Mutating a helical minibinder against a DUF3293 protein

The target was a DUF3293 domain-containing protein from Lewinellaceae. Its site combined a hydrophobic patch between helices, a charged rim and a proline-rich loop.

Target sequence: MPPPHPDQSMKAPDEKLAQAYRNAVYVVNGYELKIDEPHPDFDAWLSRRGHRYYLILTAFNPYSTPLPEPVNEARHHTLIELLDRRGMPYVAAAGSDPEGGWPEERGVCLLDPSPEAGCAIGRLYQQHAIVVGRRGESPDLVWL

The binder had 63 residues and met this site with two helices and the loop between them.

Starting sequence: MVTKEELIDYIEVAARQVLIDLTNIYEGLNGGSHGYSKKDVENIIKSFKRNIKQLISLIKRAQ

The two are predicted to dock like this:
């Protein structure tokens, strides 16, 4: 994990939103991740592929504003095209509410991205936070 | 470090985001069901302003 840099992590906009992000289940290539919880099977997968850091983000629902599914899918498509054009390795990801309070959000998990690019792309897609992690450590939130 | 080539790609994405939002609003005016409330449109406008401000800041640092 690129360490969360103090200049790169803002404060959460409110406590309910922060709690929603902490409670979410982040599925990356079929592996379930939780903030502050270890992920040994995902760690093994990262090791086999030679990756050390990961960063999860979505193009869905800018600033948590629910948008129609076709709009969110169009936004996701632009993100995939950007990543492909930039040659940035990624795998499919999603965030979900285990309590069902909000619908699943498609996203990507970037593999070994620079911290600057990850934050810039998160801001470009109007996201409140991104999830960052390092092989062998638990995932953490960086507020944008 | 964000390069000029990255900035061009980011600007293009910001433009595509605006086009997506304007198309959705336009189709809603023609009776489509896009789900944009007045508050959603206000948030889209705020988001665009923030996005442009952030891109300008990146351009200034790239010099």

Binding was never measured, and all structures and outcomes here are computed predictions. Each variant was made from the running best, initially the starting design, and compared with it. Of the residues named below, those numbered 54 or lower are the binder's, and those numbered 62 or higher are the target's.

The first mutation, D40E, lengthened an aspartate in the second helix that rested on target T65. In summary, it was predicted to be a neutral change. E40 only grazed P66, and binder S47 lost its contact with Y63, suggesting that the old contacts contributed little.

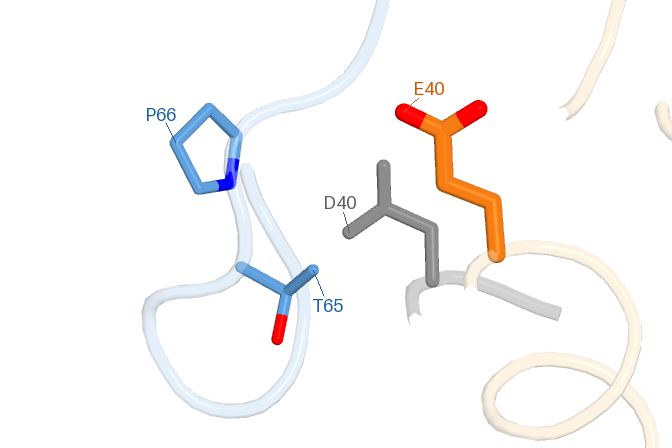
D40E is shown near T65 and P66, with the old side chain gray, the new one orange and target residues blue. In every panel, a dashed line is a polar contact in that particular model; the discussion ignores those that don't recur across predictions.

N51W replaced a second-helix asparagine that lay against target L124 and hydrogen-bonded to its backbone. With this mutation, the complex was expected to form far less readily. No reliable pose emerged, perhaps because a bulky indole could not reproduce the small amide's bond.

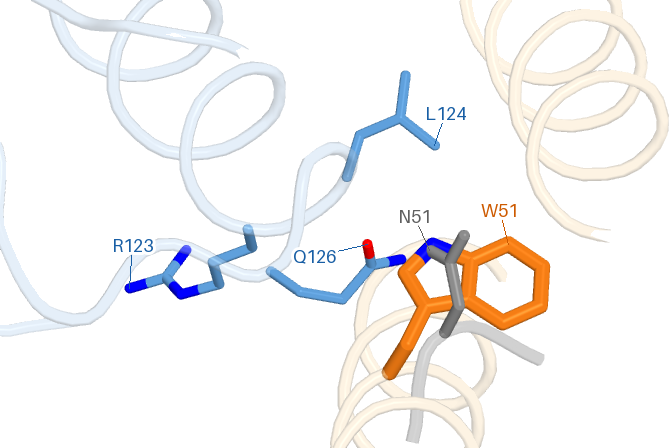
N51W is shown near target R123, L124 and Q126.

D9R+A14E changed the first helix, where D9 formed salt bridges with target R85 and R86, and A14 brushed L124. Predicted binding deteriorated sharply, and the binder could not be placed with confidence. R9 may have repelled the arginines, or E14 may have brought charge too near the hydrophobic patch.

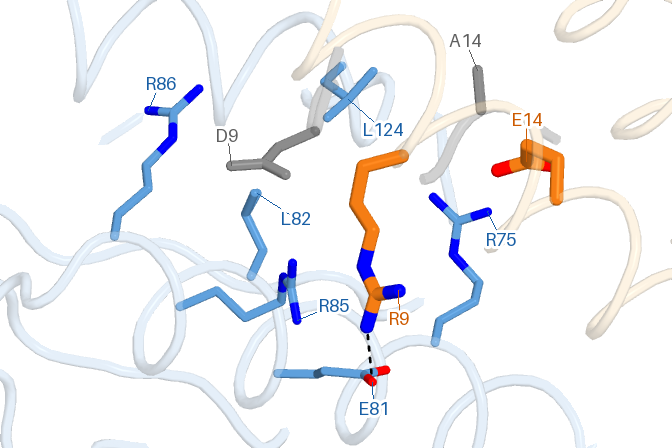
D9R+A14E is shown with target R85, R86 and L124 among its neighbors.

H34Y altered a loop histidine at the edge of target P68. It left the binder weaker in the prediction. Y34 made fuller contact with the proline, so the contacts did not explain the loss.

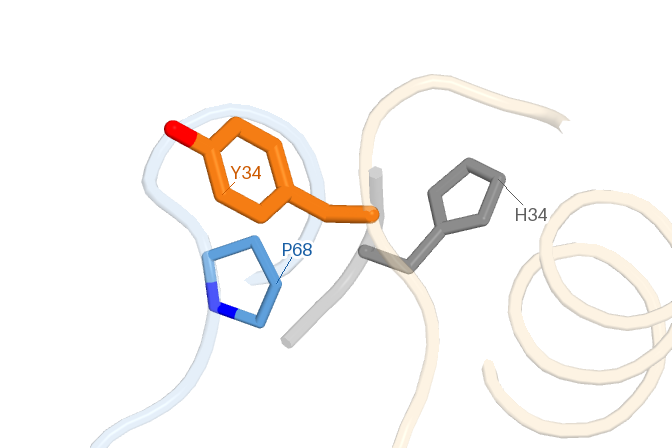
H34Y is shown beside target P68.

N51I put a branched hydrocarbon in place of the amide bonded to the backbone of target L124. The computed effect was strongly unfavorable for binding, with no dependable pose. Isoleucine is much smaller than tryptophan, which pointed to the missing amide as a problem beyond bulk alone.

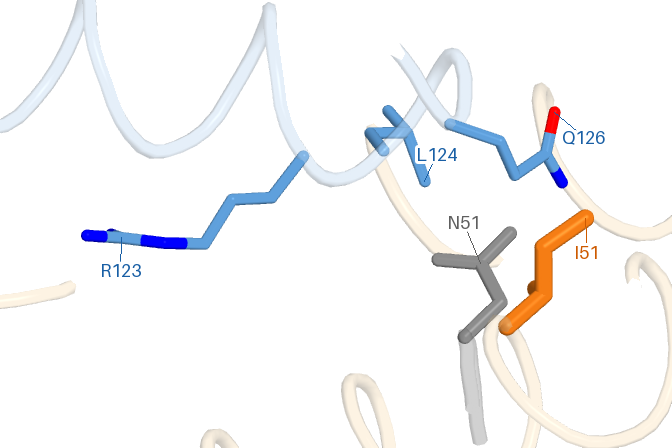
N51I is shown near target R123, L124 and Q126.

A14S+I20K changed the alanine bordering target L124 and a first-helix isoleucine seated on A74 and R75. The prediction was a large loss of binding, and the arrangement of the complex was uncertain. A lysine beside R75 could have traded hydrophobic contact for repulsion, though the serine's part was not isolated.

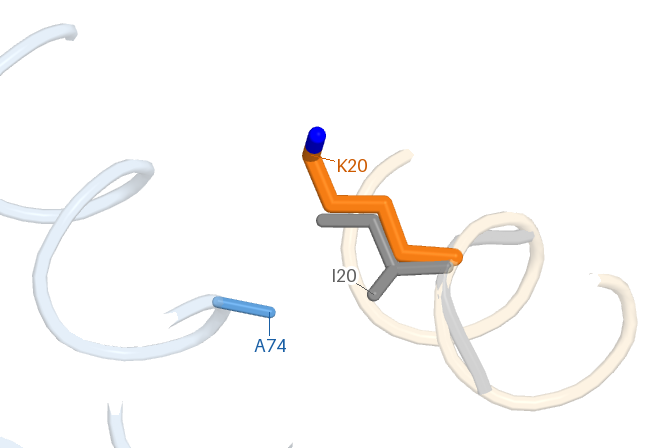
I20K is shown near target A74, with the old binder laid onto the new pose.

R16L replaced a first-helix arginine that leaned on target T78 and formed a salt bridge with E81. The modelled result was a major setback, without a trustworthy pose. Leucine cannot pair with glutamate, so the salt bridge probably mattered.

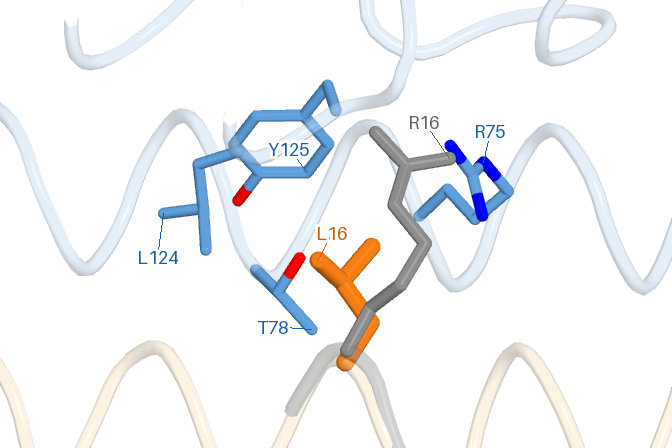
R16L is shown with target R75, T78, L124 and Y125, the old binder laid onto the new pose.

Y10E+N51Y changed a first-helix tyrosine nestled among target L82, A120, I121 and L124, along with the asparagine bonded to L124. The complex was predicted to form much less readily, and its geometry was unresolved. Burying a carboxylate in that patch would be costly, but either mutation could have been responsible.

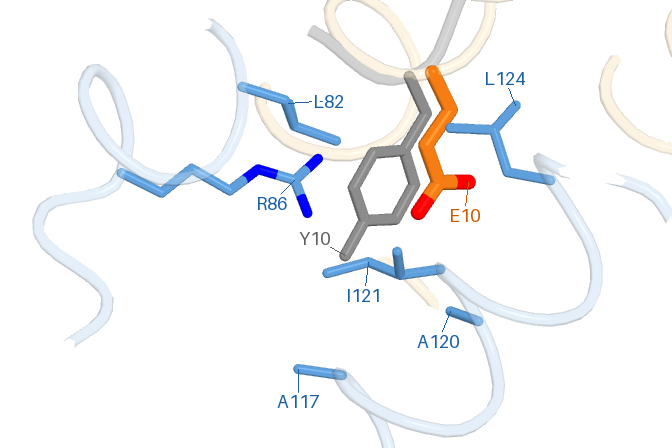
Y10E is shown among target L82, A120, I121 and L124.

D9N+N51V removed both the charge paired with target R85 and R86 and the amide bonded to L124. Modelled binding fell steeply, leaving no convincing pose. Since position 51 had already proved sensitive, the cost of neutralizing D9 remained unknown.

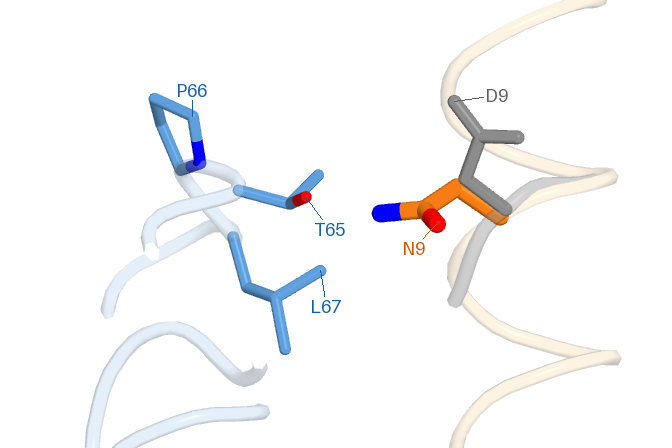
D9N is shown with target T65, P66 and L67, the old binder laid onto the new pose.

N51Y alone exchanged the asparagine at target L124 for a tyrosine. It left a far weaker predicted binder that could not be positioned reliably. The hydroxyl at the end of a large ring apparently could not stand in for the amide, and this mutation was enough to account for the outcome of Y10E+N51Y.

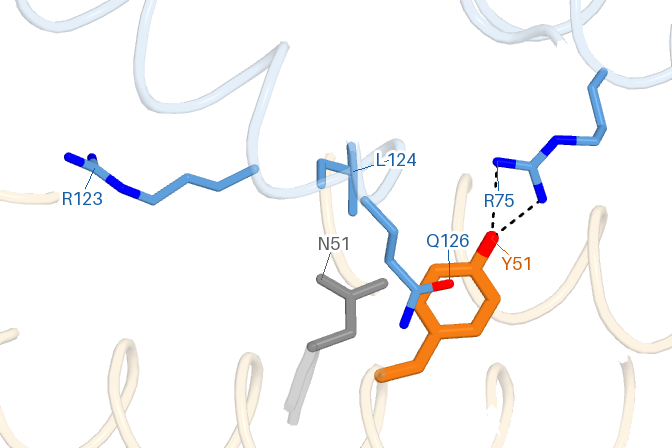
N51Y is shown near target R75, R123, L124 and Q126.

R16K+H34Y changed the arginine at target T78 and E81 and the histidine skimming P68. The computed effect on binding was neutral, and the starting design remained the running best. K16 kept both of the arginine's partners, while Y34 lay against P70. Because H34Y alone had been unfavorable, the lysine may have offset it.

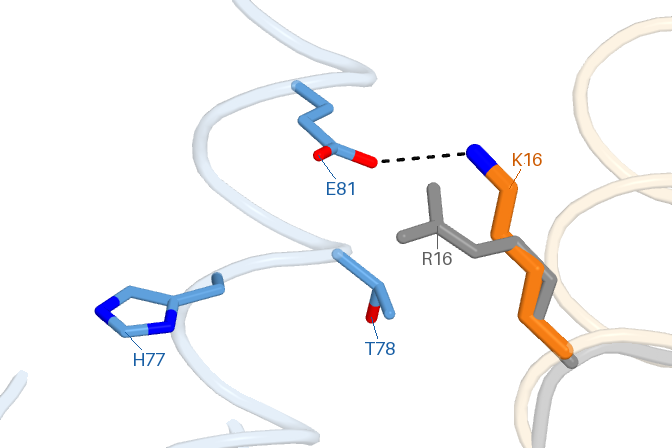
R16K is shown near target H77, T78 and E81.

A14M+N51L changed two neighbors of target L124, the alanine that brushed it and the asparagine bonded to its backbone. The predicted verdict was a loss of binding. M14 and L51 made only glancing contacts, and binder Q17 lost its hydrogen bond to Q126. The missing hydrogen bonds were a likely cause, though it was unclear why this variant suffered less than the others at position 51.

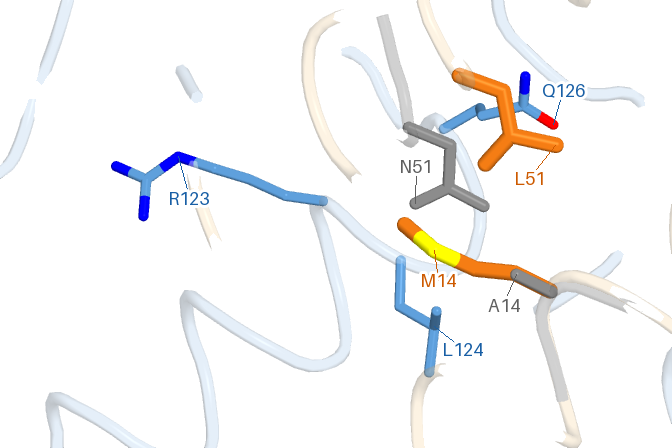
A14M+N51L is shown near target R123, L124 and Q126.

Q17M replaced a first-helix glutamine that touched target Y125 and hydrogen-bonded to Q126 and the L124 backbone. The prediction amounted to a neutral change, and it was not kept. M17 lay against L124 and Y125, while binder N51 lost its packing against L124. Hydrophobic contact seemed able to compensate for the hydrogen bonds at position 17.

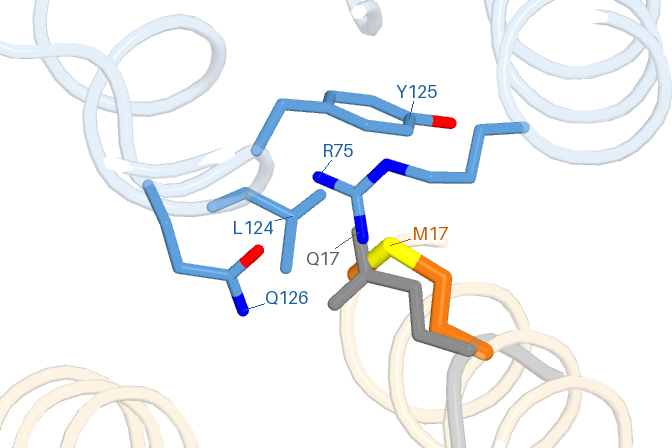
Q17M is shown near target R75, L124, Y125 and Q126.

R16K alone replaced the arginine that met target T78 and E81. The complex was expected to form more readily, and this variant became the running best. K16 preserved the packing and the salt bridge. Set beside R16L, this suggested that positive charge mattered here, although the contacts did not reveal why lysine surpassed arginine.

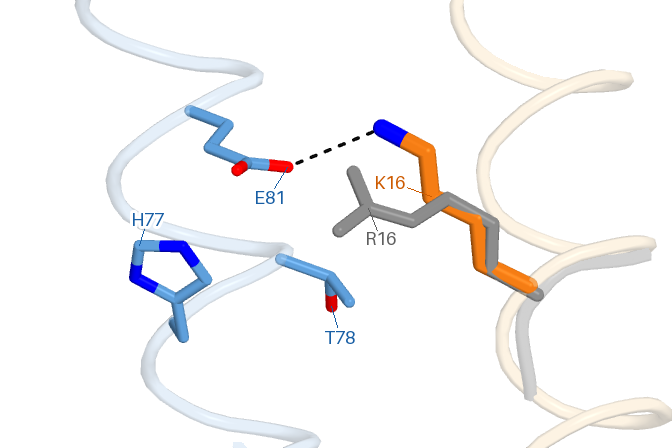
R16K is shown beside target H77, T78 and E81.

D9W+V13M enlarged the aspartate paired with target R85 and R86 and a first-helix valine set among L82, L124 and Y125. Predicted binding deteriorated. The pose shifted, with W9 spread over T78, E81, L82 and R85, and M13 on T78. Binder E6 gained a salt bridge to R86, and Y36 and D40 reached P68, but Y10 left L82 and I121, and Q17 lost its bond to L124. The new contacts apparently did not repay the disturbed hydrophobic center and the lost D9 salt bridges.

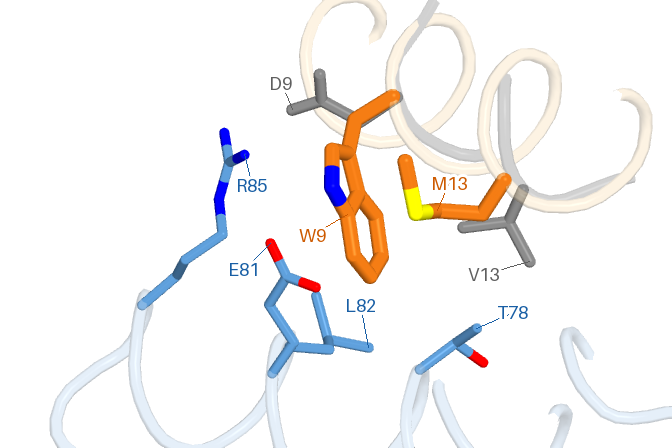
D9W+V13M is shown with target T78, E81, L82 and R85, the old binder laid onto the new pose.

Q17L+N24H changed the glutamine at target L124, Y125 and Q126 and a first-helix asparagine resting on V71. The pair made a stronger predicted binder and joined R16K in the running best. L17 fitted against R75 and Y125, H24 met P68 and V71, and binder I20 also reached V71. Broader packing was a plausible reason, but neither mutation was tested alone.

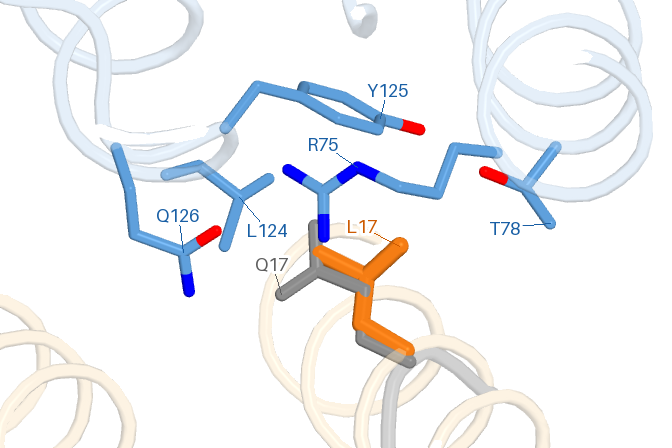
Q17L is shown near target R75, T78, L124, Y125 and Q126.

M1G+D40E changed the terminal methionine, which grazed target E116, and an aspartate that by now had no consistent partner. The computed effect was strongly favorable for binding, and both were carried forward. G1 remained marginal, while E40 and binder Y36 settled against P68, H24 reached P70, and N43 met T65. I20 gave up V71 and R75, and H24 left P68. A better fit along the target's loop may have helped, but D40E had been neutral in the starting design, and the credit could not be divided.

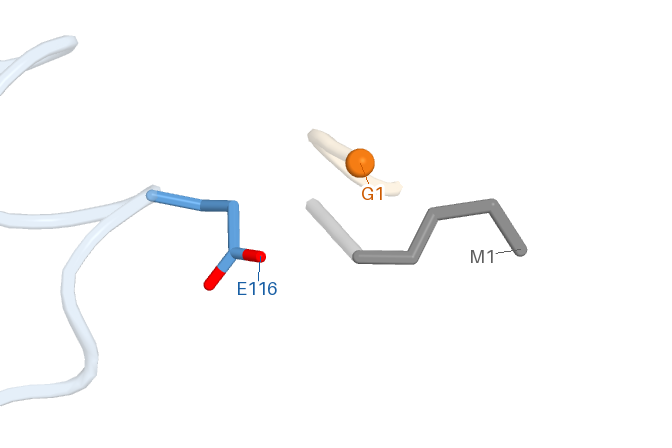
M1G is shown beside target E116.

D21L+Q54I replaced a first-helix aspartate on the fringe of target V71 and a second-helix glutamine that now lay against L124 and hydrogen-bonded to its backbone. The prediction was a loss of binding, and the pair was dropped. L21 still only brushed V71, while I54 and binder R50 touched Q126. R50 lost its bond to the P62 backbone, and I44 left V71. Isoleucine's inability to keep the glutamine's hydrogen bond may have contributed, though D21L could not be ruled out.

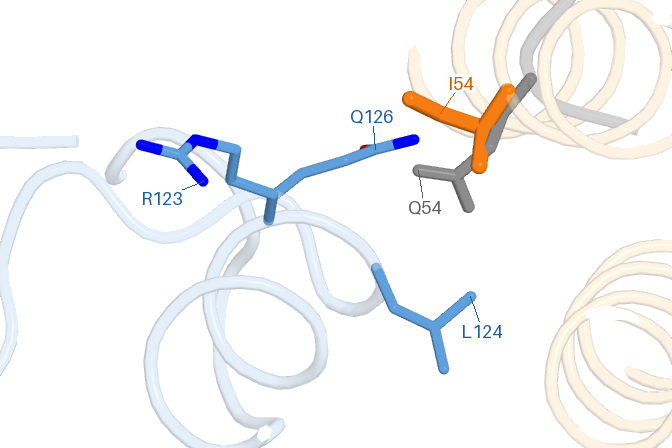
Q54I is shown near target R123, L124 and Q126.

The overall best carried M1G+R16K+Q17L+N24H+D40E. It was predicted to bind far better than the starting design, with a confidently modelled interface.

Final sequence: GVTKEELIDYIEVAAKLVLIDLTHIYEGLNGGSHGYSKKEVENIIKSFKRNIKQLISLIKRAQ

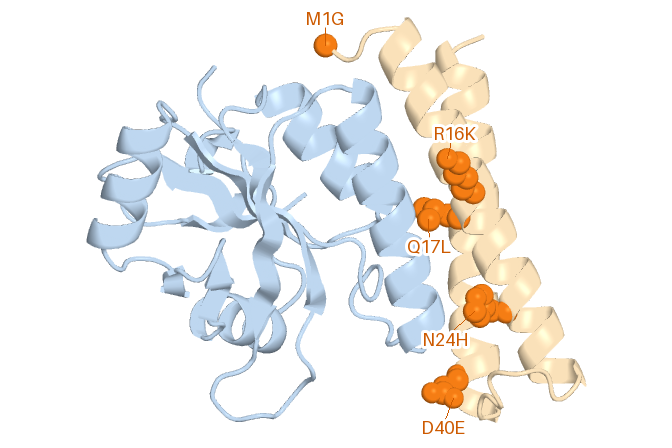
The whole final complex is shown with the target pale blue, the binder pale orange and the side chains that differ from the start as orange spheres.

Taken together, the predictions favored a first helix with a hydrophobic center and charged edges. Aromatic Y10 and compact V13 covered the target patch around L82 and L124, with L17 and I20 extending the contact to Y125, R75 and A74. Acidic E6, D9 and E12 faced target R85 and R86, and position 16 called for a positive charge opposite E81, preferably lysine. Along the target's proline-rich stretch, the favored design placed H24 on P70 and V71, and Y36 and E40 on P68.

On the second helix, the predictions favored hydrogen-bonding side chains: N43 and R50 toward the target's loop, N51 toward Q126 in the final pose, and Q54 toward the L124 backbone. They disfavored aromatic or aliphatic replacements for N51 and a leucine at position 16. Less certainly, since the evidence came from paired mutations, they also argued against removing the acid at position 9 or the amide at 54, and against adding charge at position 14 or 20.